What Shapes Nanobody Binding to a Streptomyces Phosphopantetheine-Binding Protein

The target, a phosphopantetheine-binding protein from Streptomyces: MQSELDVMEKKIAALWAEALGLDSVAGDEDFFDLGGTSITAIRLLPEIAEEFGVEPSIGVIFDHPTAREMAAALAELGAEAGV

The starting nanobody, numbered sequentially: DVQLVESGGGSVQAGGSLRLSCAASGKTSSIELMGWFRQAPGKEREGVAAGPVGSDETYYADSVKGRFTVSLDNAENTVYLQMNSLKPEDTALYYCAAFALVIDSGGRRRFRWYWGQGTQVTVSS

In silico complex, binder last:
Amino acid sequence: MQSELDVMEKKIAALWAEALGLDSVAGDEDFFDLGGTSITAIRLLPEIAEEFGVEPSIGVIFDHPTAREMAAALAELGAEAGV
Amino acid sequence: DVQLVESGGGSVQAGGSLRLSCAASGKTSSIELMGWFRQAPGKEREGVAAGPVGSDETYYADSVKGRFTVSLDNAENTVYLQMNSLKPEDTALYYCAAFALVIDSGGRRRFRWYWGQGTQVTVSS
């Protein structure tokens, strides 16, 4: 359902905002355009796995650099918003 | 362009060790991260281990933590995978991968994966 993907998107955006030291991140903003680095991305992988109950590919944030894109990718792995 | 050449694969018995090497050439200064992926027959490719260039931060899949070690030699543009305590389920084609920053024609930052041809690791029980 659209609301589940919207919740996942918001949770991912919140993780990004925290990692980048920003107040908020929009779902279509690119992690690397906002100042993300490969080090920051690697550190987020365990948090994503814990939050969504899946083991994402090492490259997931590099291949899907917006929260909207990543929510869709994680859903294909069987992730749920966990609301 | 980045070219990747793997070596070090082979056959070992369970409990054994292997060390994989991957040398990068071409536009190696654009590489942000190097690592290893693997694909077993009938399965999807999975990430095994990776590290950002210029950092000692590393990532490991849960299935290999404590057994595998990834390391980078920046001077030789070479990534290694030391595989210890090998199990039959580690049998797969292992690919070296590099994630490189590319600036597209619009001036935007993009990342691109470059892949080696793969090296076979077979672990017999």

All structures and binding effects here are computational predictions, not experimental measurements.

1. Is the L33V, A50V variant predicted to bind more strongly than the starting nanobody? No, more weakly. Originally, L33 in the binder's CDR1 rests against target I42 and F62, and A50 in CDR2 meets target I58. The variant has no reliable modelled pose, so contacts cannot show which replacement is responsible. The starting design remains the baseline.

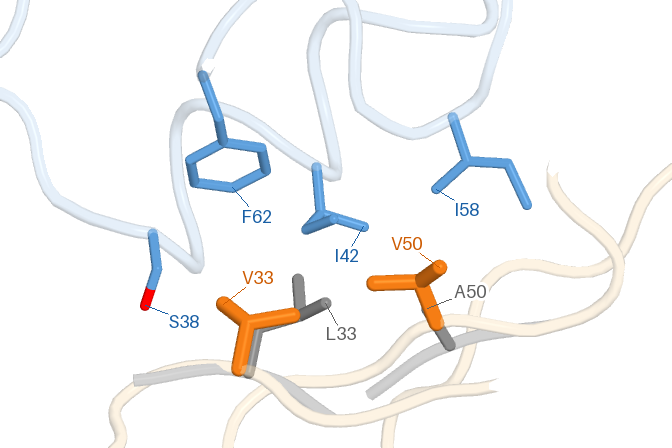
L33V and A50V near target I42, I58 and F62, with old side chains gray, new ones orange and target residues blue. Here and below, any dashes link polar atoms that lie close in one sampled model; the text follows the consensus of the predictions, so the two can differ.

2. Is pairing L33V with W113R predicted to hurt binding? No, it helps. Binder V33 still reaches target I42 and F62. In CDR3, W113 lies against target G59 and hydrogen-bonds to D63, whereas R113 forms a salt bridge with that aspartate. Binder D62 also escapes the like charge of target E55. Better charge matching may explain the gain, though neither replacement is isolated. Both enter the baseline.

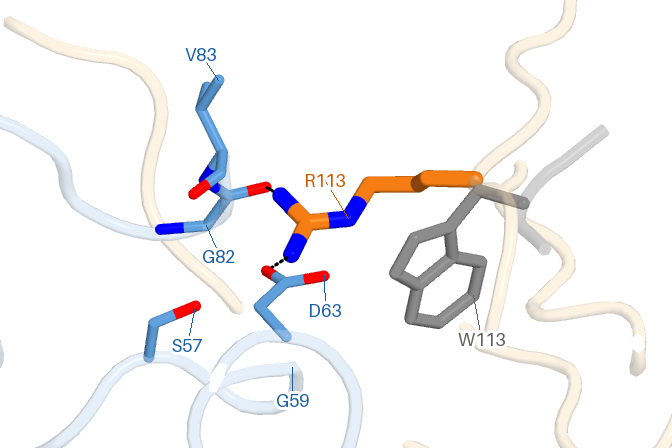
W113R near target G59 and D63.

3. Is predicted binding diminished in the A50L, R113A variant? Yes, it is diminished, and no dependable pose emerges. Alanine cannot keep binder R113's salt bridge to target D63, while leucine may crowd the spot where binder A50 meets target I58. Either could contribute, and the baseline stands.

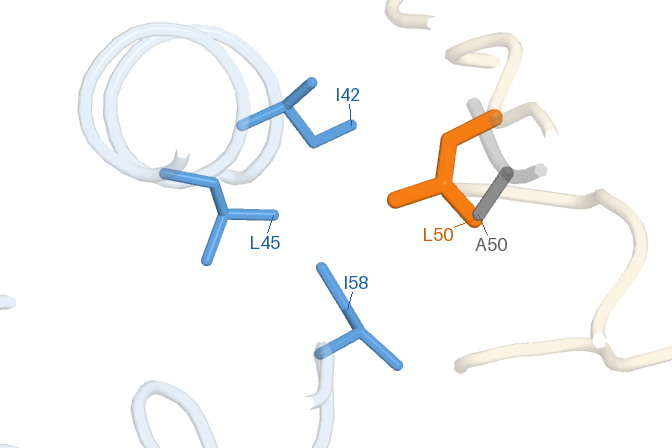
A50L near target I42, L45 and I58.

4. Do P52L and R113I make a better predicted binder? No, a worse one. In the baseline, CDR2's P52 nestles against target S38, I39 and I42, and binder R113 pairs with target D63. The variant cannot be placed with confidence. Losing the positive charge is again a plausible cause, but the leucine's effect is unresolved. Neither replacement stays.

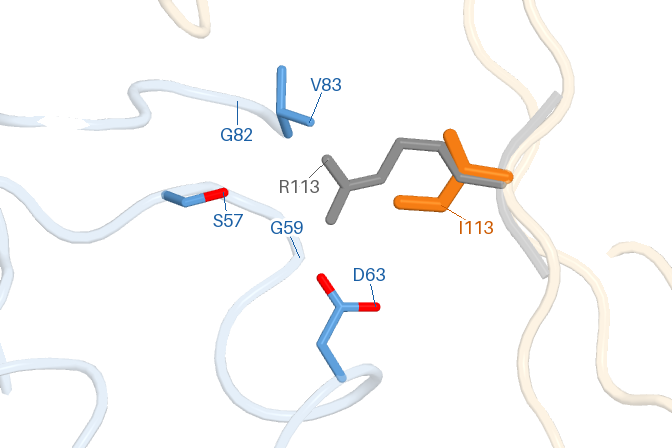
R113I laid onto the earlier design's pose, near target G59 and D63.

5. Compared with the baseline, does the E32Y, E57H version have improved predicted binding? No, it declines sharply. Baseline E32 in CDR1 hydrogen-bonds to target S38, while E57 in CDR2 touches target I39 and forms a salt bridge with R43. The variant's pose is uncertain, but histidine cannot supply the negative charge that complements the arginine. Both glutamates are retained.

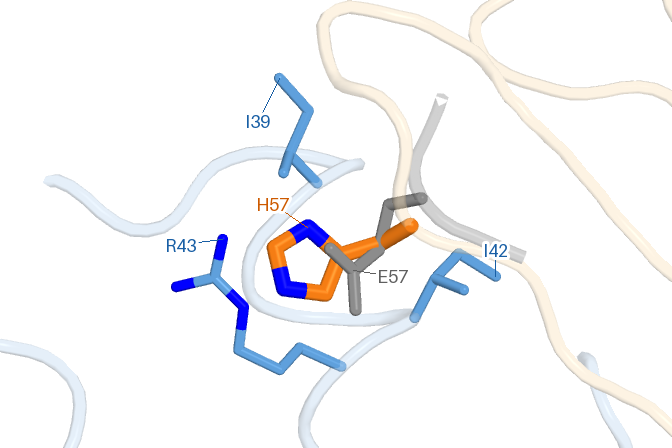
E57H laid onto the earlier design's pose, near target I39 and R43.

6. Is the Y59L, F99G variant a stronger predicted binder than the baseline? No, a much weaker one. CDR2's Y59 covers target L45, P46 and I58 and hydrogen-bonds to E55, while CDR3's F99 lies against target G59 and F62. Removing both rings probably strips away much of the nonpolar contact, although there is no trustworthy pose to confirm it. The baseline holds.

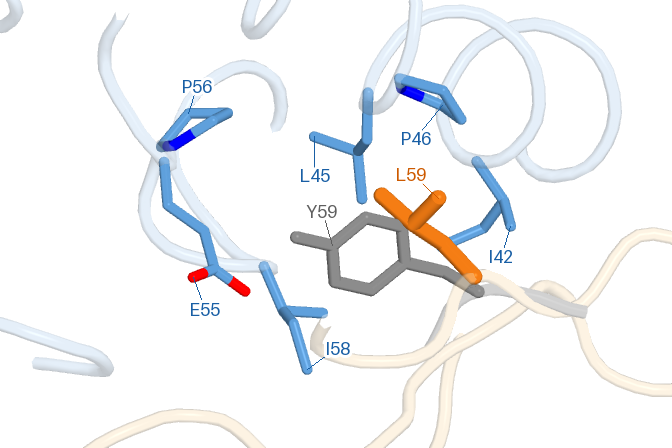
Y59L laid onto the earlier design's pose, near target L45, P46, E55 and I58.

7. Is F111P expected to hurt binding? No, it helps. CDR3's F111 touches target F32 and F62, while proline keeps only F32 in this model. The pose shifts: binder E32 settles against target S38 and I39, and binder V33, P52 and E57 give up some contacts. Proline may stiffen the loop or permit better seating. As the sole replacement, it earns the credit and joins the baseline.

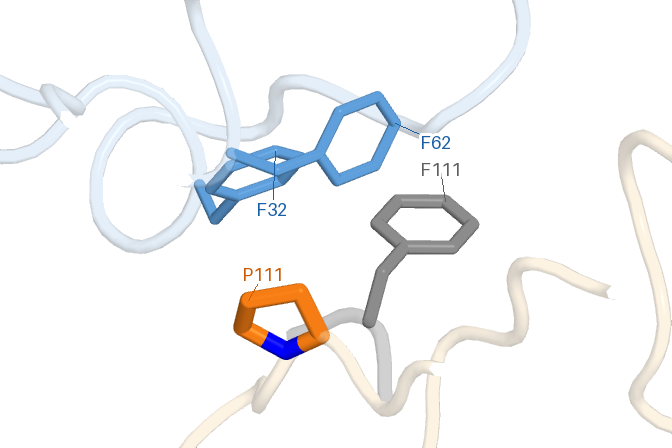
F111P near target F32 and F62, with the old binder laid onto the new pose.

8. Is predicted binding diminished in the A50V, L101P variant? No, it is enhanced. Binder V50 extends alanine's contact with target I58 to include I42, while CDR3's P101 loses leucine's contact with target T37. Binder F99 gains target S38, and binder R108 reaches target D33. Valine plausibly fills a nonpolar gap, but it also appears in the weaker first variant, so any benefit may depend on context. Both replacements carry forward.

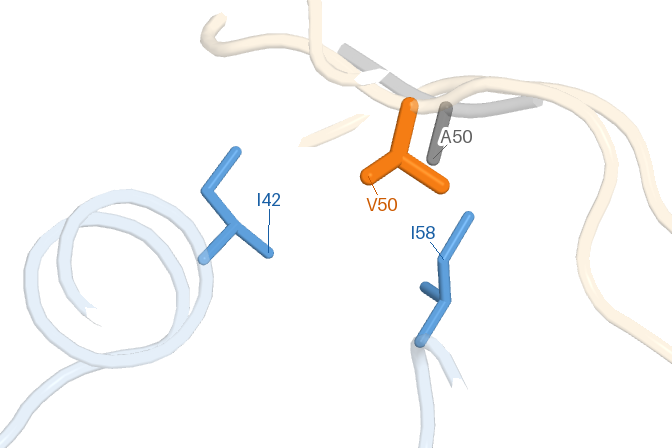
A50V near target I42 and I58.

9. Do V50A and P111A make a better predicted binder? No, a worse one. Binder A50 keeps target I58 but loses I42. Binder A111 touches target F32 and F62, as P111 does in the current baseline, yet neighboring R110 loses its contact with target F32 and its salt bridge to D33. A less filled gap or a looser loop could be responsible. Valine and proline stay.

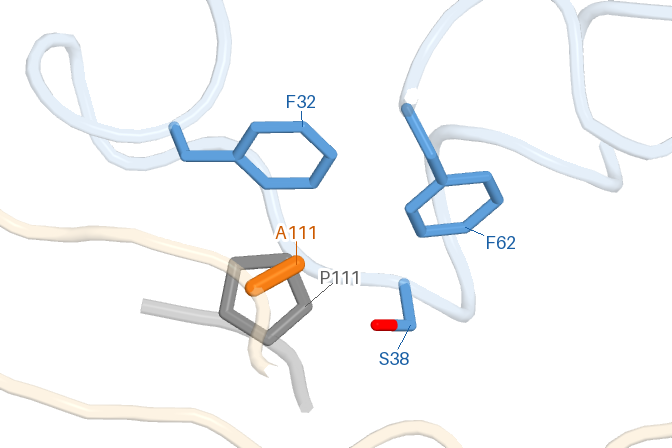
P111A near target F32, S38 and F62.

10. Does the V33A, R109W version improve on the baseline's predicted binding? No, binding declines. Binder V33 sits against target S38, I39 and I42, whereas alanine only grazes I42. In CDR3, R109 brushes target F32 and T37, and tryptophan merely skims F32. Binder P52 also loses target I42. Thinner packing around that isoleucine is a likely explanation, and neither replacement is kept.

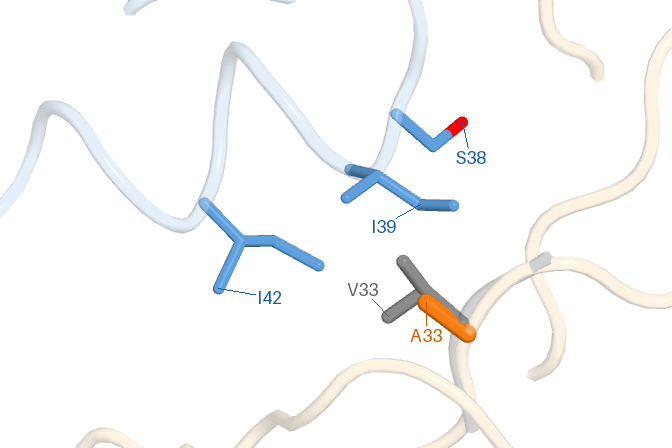
V33A near target S38, I39 and I42.

11. Is the G51S, P111N variant predicted to bind more strongly than the baseline? No, far more weakly. CDR2's G51 lightly touches target I42, while serine makes no consistent contact. Binder N111 preserves proline's contacts with target F32 and F62, though binder R110 loses F32. These modest changes do not explain so large a drop; altered backbone preferences might. The baseline is unchanged.

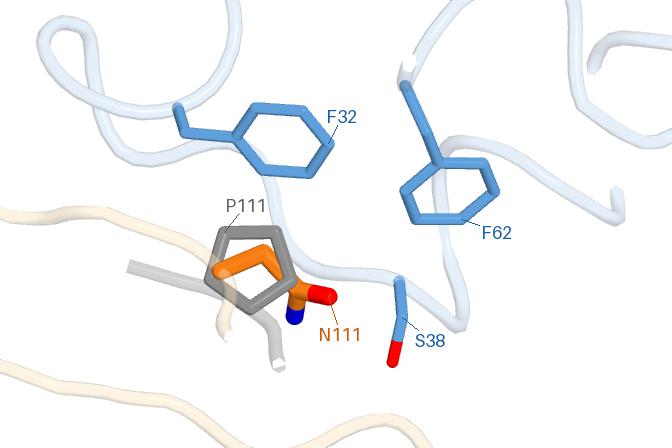
P111N near target F32, S38 and F62.

12. Are E32K and R113Y together predicted to hurt binding? Yes, it suffers badly, and no credible pose remains. Baseline E32 hydrogen-bonds to the backbone of target S38 and touches I39, while binder R113 meets target F62 and pairs with D63. Lysine reverses the first residue's charge and tyrosine removes the second's, so both could disrupt polar pairing. Both are discarded.

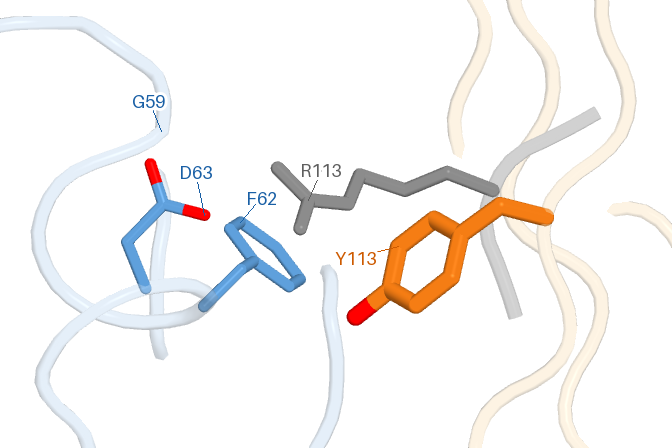
R113Y laid onto the earlier design's pose, near target F62 and D63.

13. Is predicted binding diminished in the V50T, G51R variant? Yes, it is diminished. Binder T50 holds target I58 but loses I42, and R51 makes no lasting contact where glycine brushed I42. Binder P52 loses I42 too. Threonine resembles valine in shape, but its hydroxyl may suit this greasy patch poorly, and replacing glycine may strain the backbone. The baseline stays.

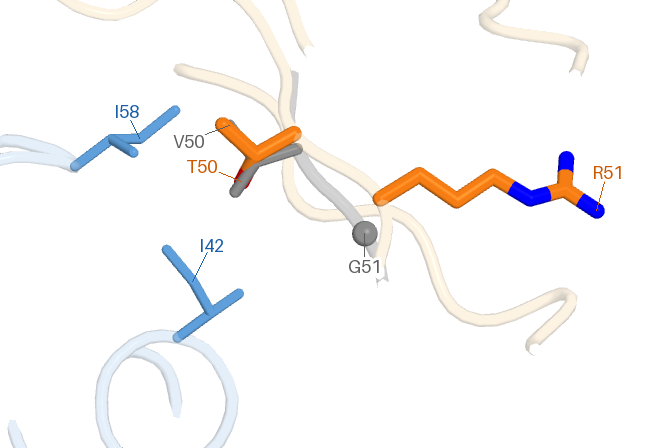
V50T and G51R near target I42 and I58.

14. Do E32L and Y59G make a better predicted binder? No, a far worse one, with no convincing pose. Leucine lacks the carboxylate with which binder E32 can hydrogen-bond to target S38's backbone, and glycine removes the binder ring covering target L45 and P46. This echoes earlier losses at these positions, without separating their effects. Neither replacement is adopted.

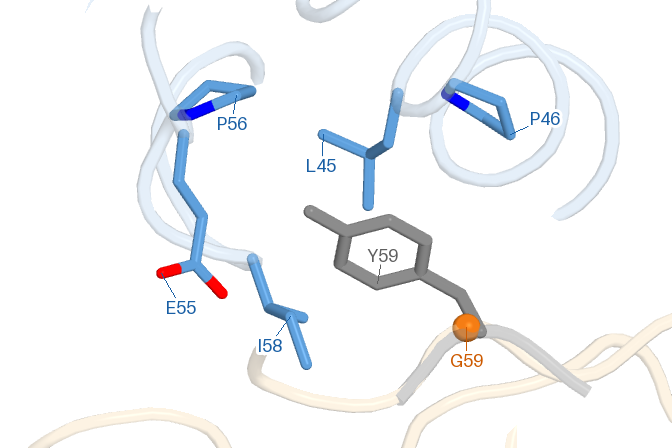
Y59G laid onto the earlier design's pose, near target L45 and P46.

15. Against the baseline, does the P52I, R109K version show improved predicted binding? Yes, binding improves. Binder I52 keeps proline's contacts with target I39 and I42 and also reaches R43. Binder K109, like the arginine, sits at the fringe of target F32. Binder E32 loses its backbone hydrogen bond, and binder V33 loses target I39. Isoleucine's wider coverage of the helix may outweigh these losses, though lysine could contribute. Both join the baseline.

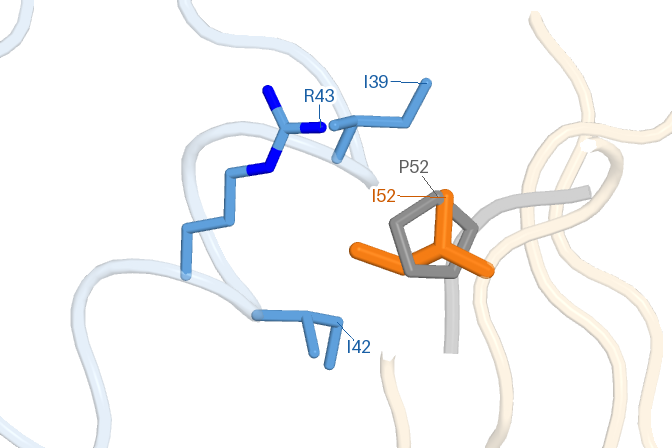
P52I near target I39, I42 and R43.

16. Is the R108L, R113Q variant a stronger predicted binder than the baseline? No, a weaker one. CDR3's R108 forms a salt bridge with target D33, whereas leucine finds no stable partner. Binder Q113 loses the bridge to target D63 and only grazes F62. Binder V33 regains target I39, but that apparently cannot offset the lost charge pairs. Both arginines stay.

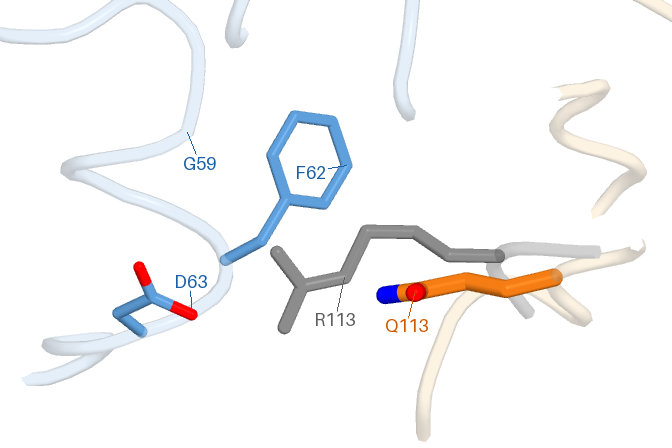
R113Q near target F62 and D63.

17. Are F99H and R113K expected to hurt binding? Yes, binding suffers. Binder H99 keeps phenylalanine's contacts with target S38 and F62, but brings a more polar ring. Binder K113 preserves the salt bridge to target D63 while losing arginine's contact with F62. Either change could weaken packing around F62, so the baseline is retained.

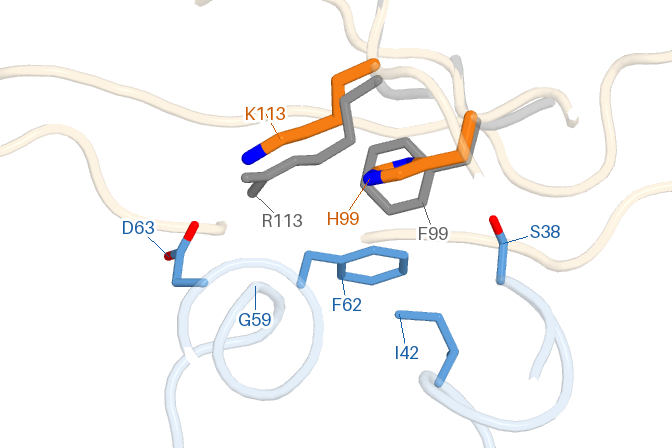
F99H and R113K near target S38, F62 and D63.

The best design overall is variant 15, carrying L33V, A50V, P52I, L101P, R109K, F111P and W113R. It is predicted to bind far better than the start, with a confidently modelled interface.

Its sequence: DVQLVESGGGSVQAGGSLRLSCAASGKTSSIEVMGWFRQAPGKEREGVAVGIVGSDETYYADSVKGRFTVSLDNAENTVYLQMNSLKPEDTALYYCAAFAPVIDSGGRKRPRRYWGQGTQVTVSS

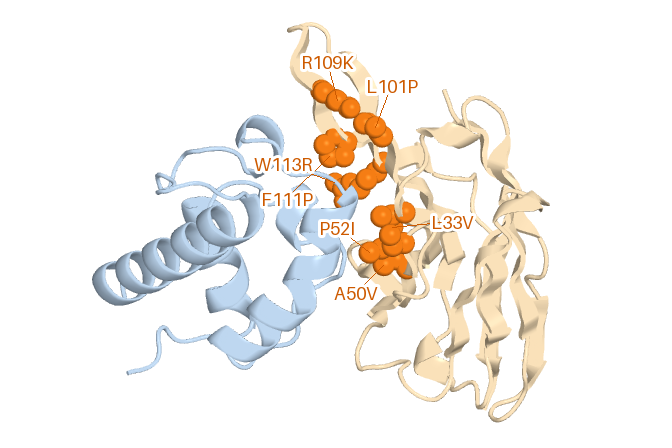
The final complex, with the target pale blue, the binder pale orange and side chains that differ from the start as orange spheres.

The predictions favor a binder that covers the target's nonpolar surface around I39, I42, I58 and F62. Branched hydrophobic side chains, binder V33, V50 and I52, surround target I42. Aromatic rings flank them, with binder Y59 against target I42 and P46 and binder F99 against target S38 and F62. Proline at binder 111, beside target F32 and F62, is the only replacement whose benefit is shown alone.

Around this core, the predictions favor complementary charges: binder E57 for target R43, R108 and R110 for the acidic patch of target D30 and D33, and R113 for target D63. Arginine seems especially suitable at 113 because it also lies against target F62. Binder D62 ends up near the like-charged target E55, a mismatch that no replacement addresses directly.

The predictions discourage shrinking binder V33 or V50, adding polarity to the core, removing the rings at 59 and 99, replacing E32 or G51, and giving up salt bridges. These warnings all come from paired replacements, so each position's individual share remains uncertain.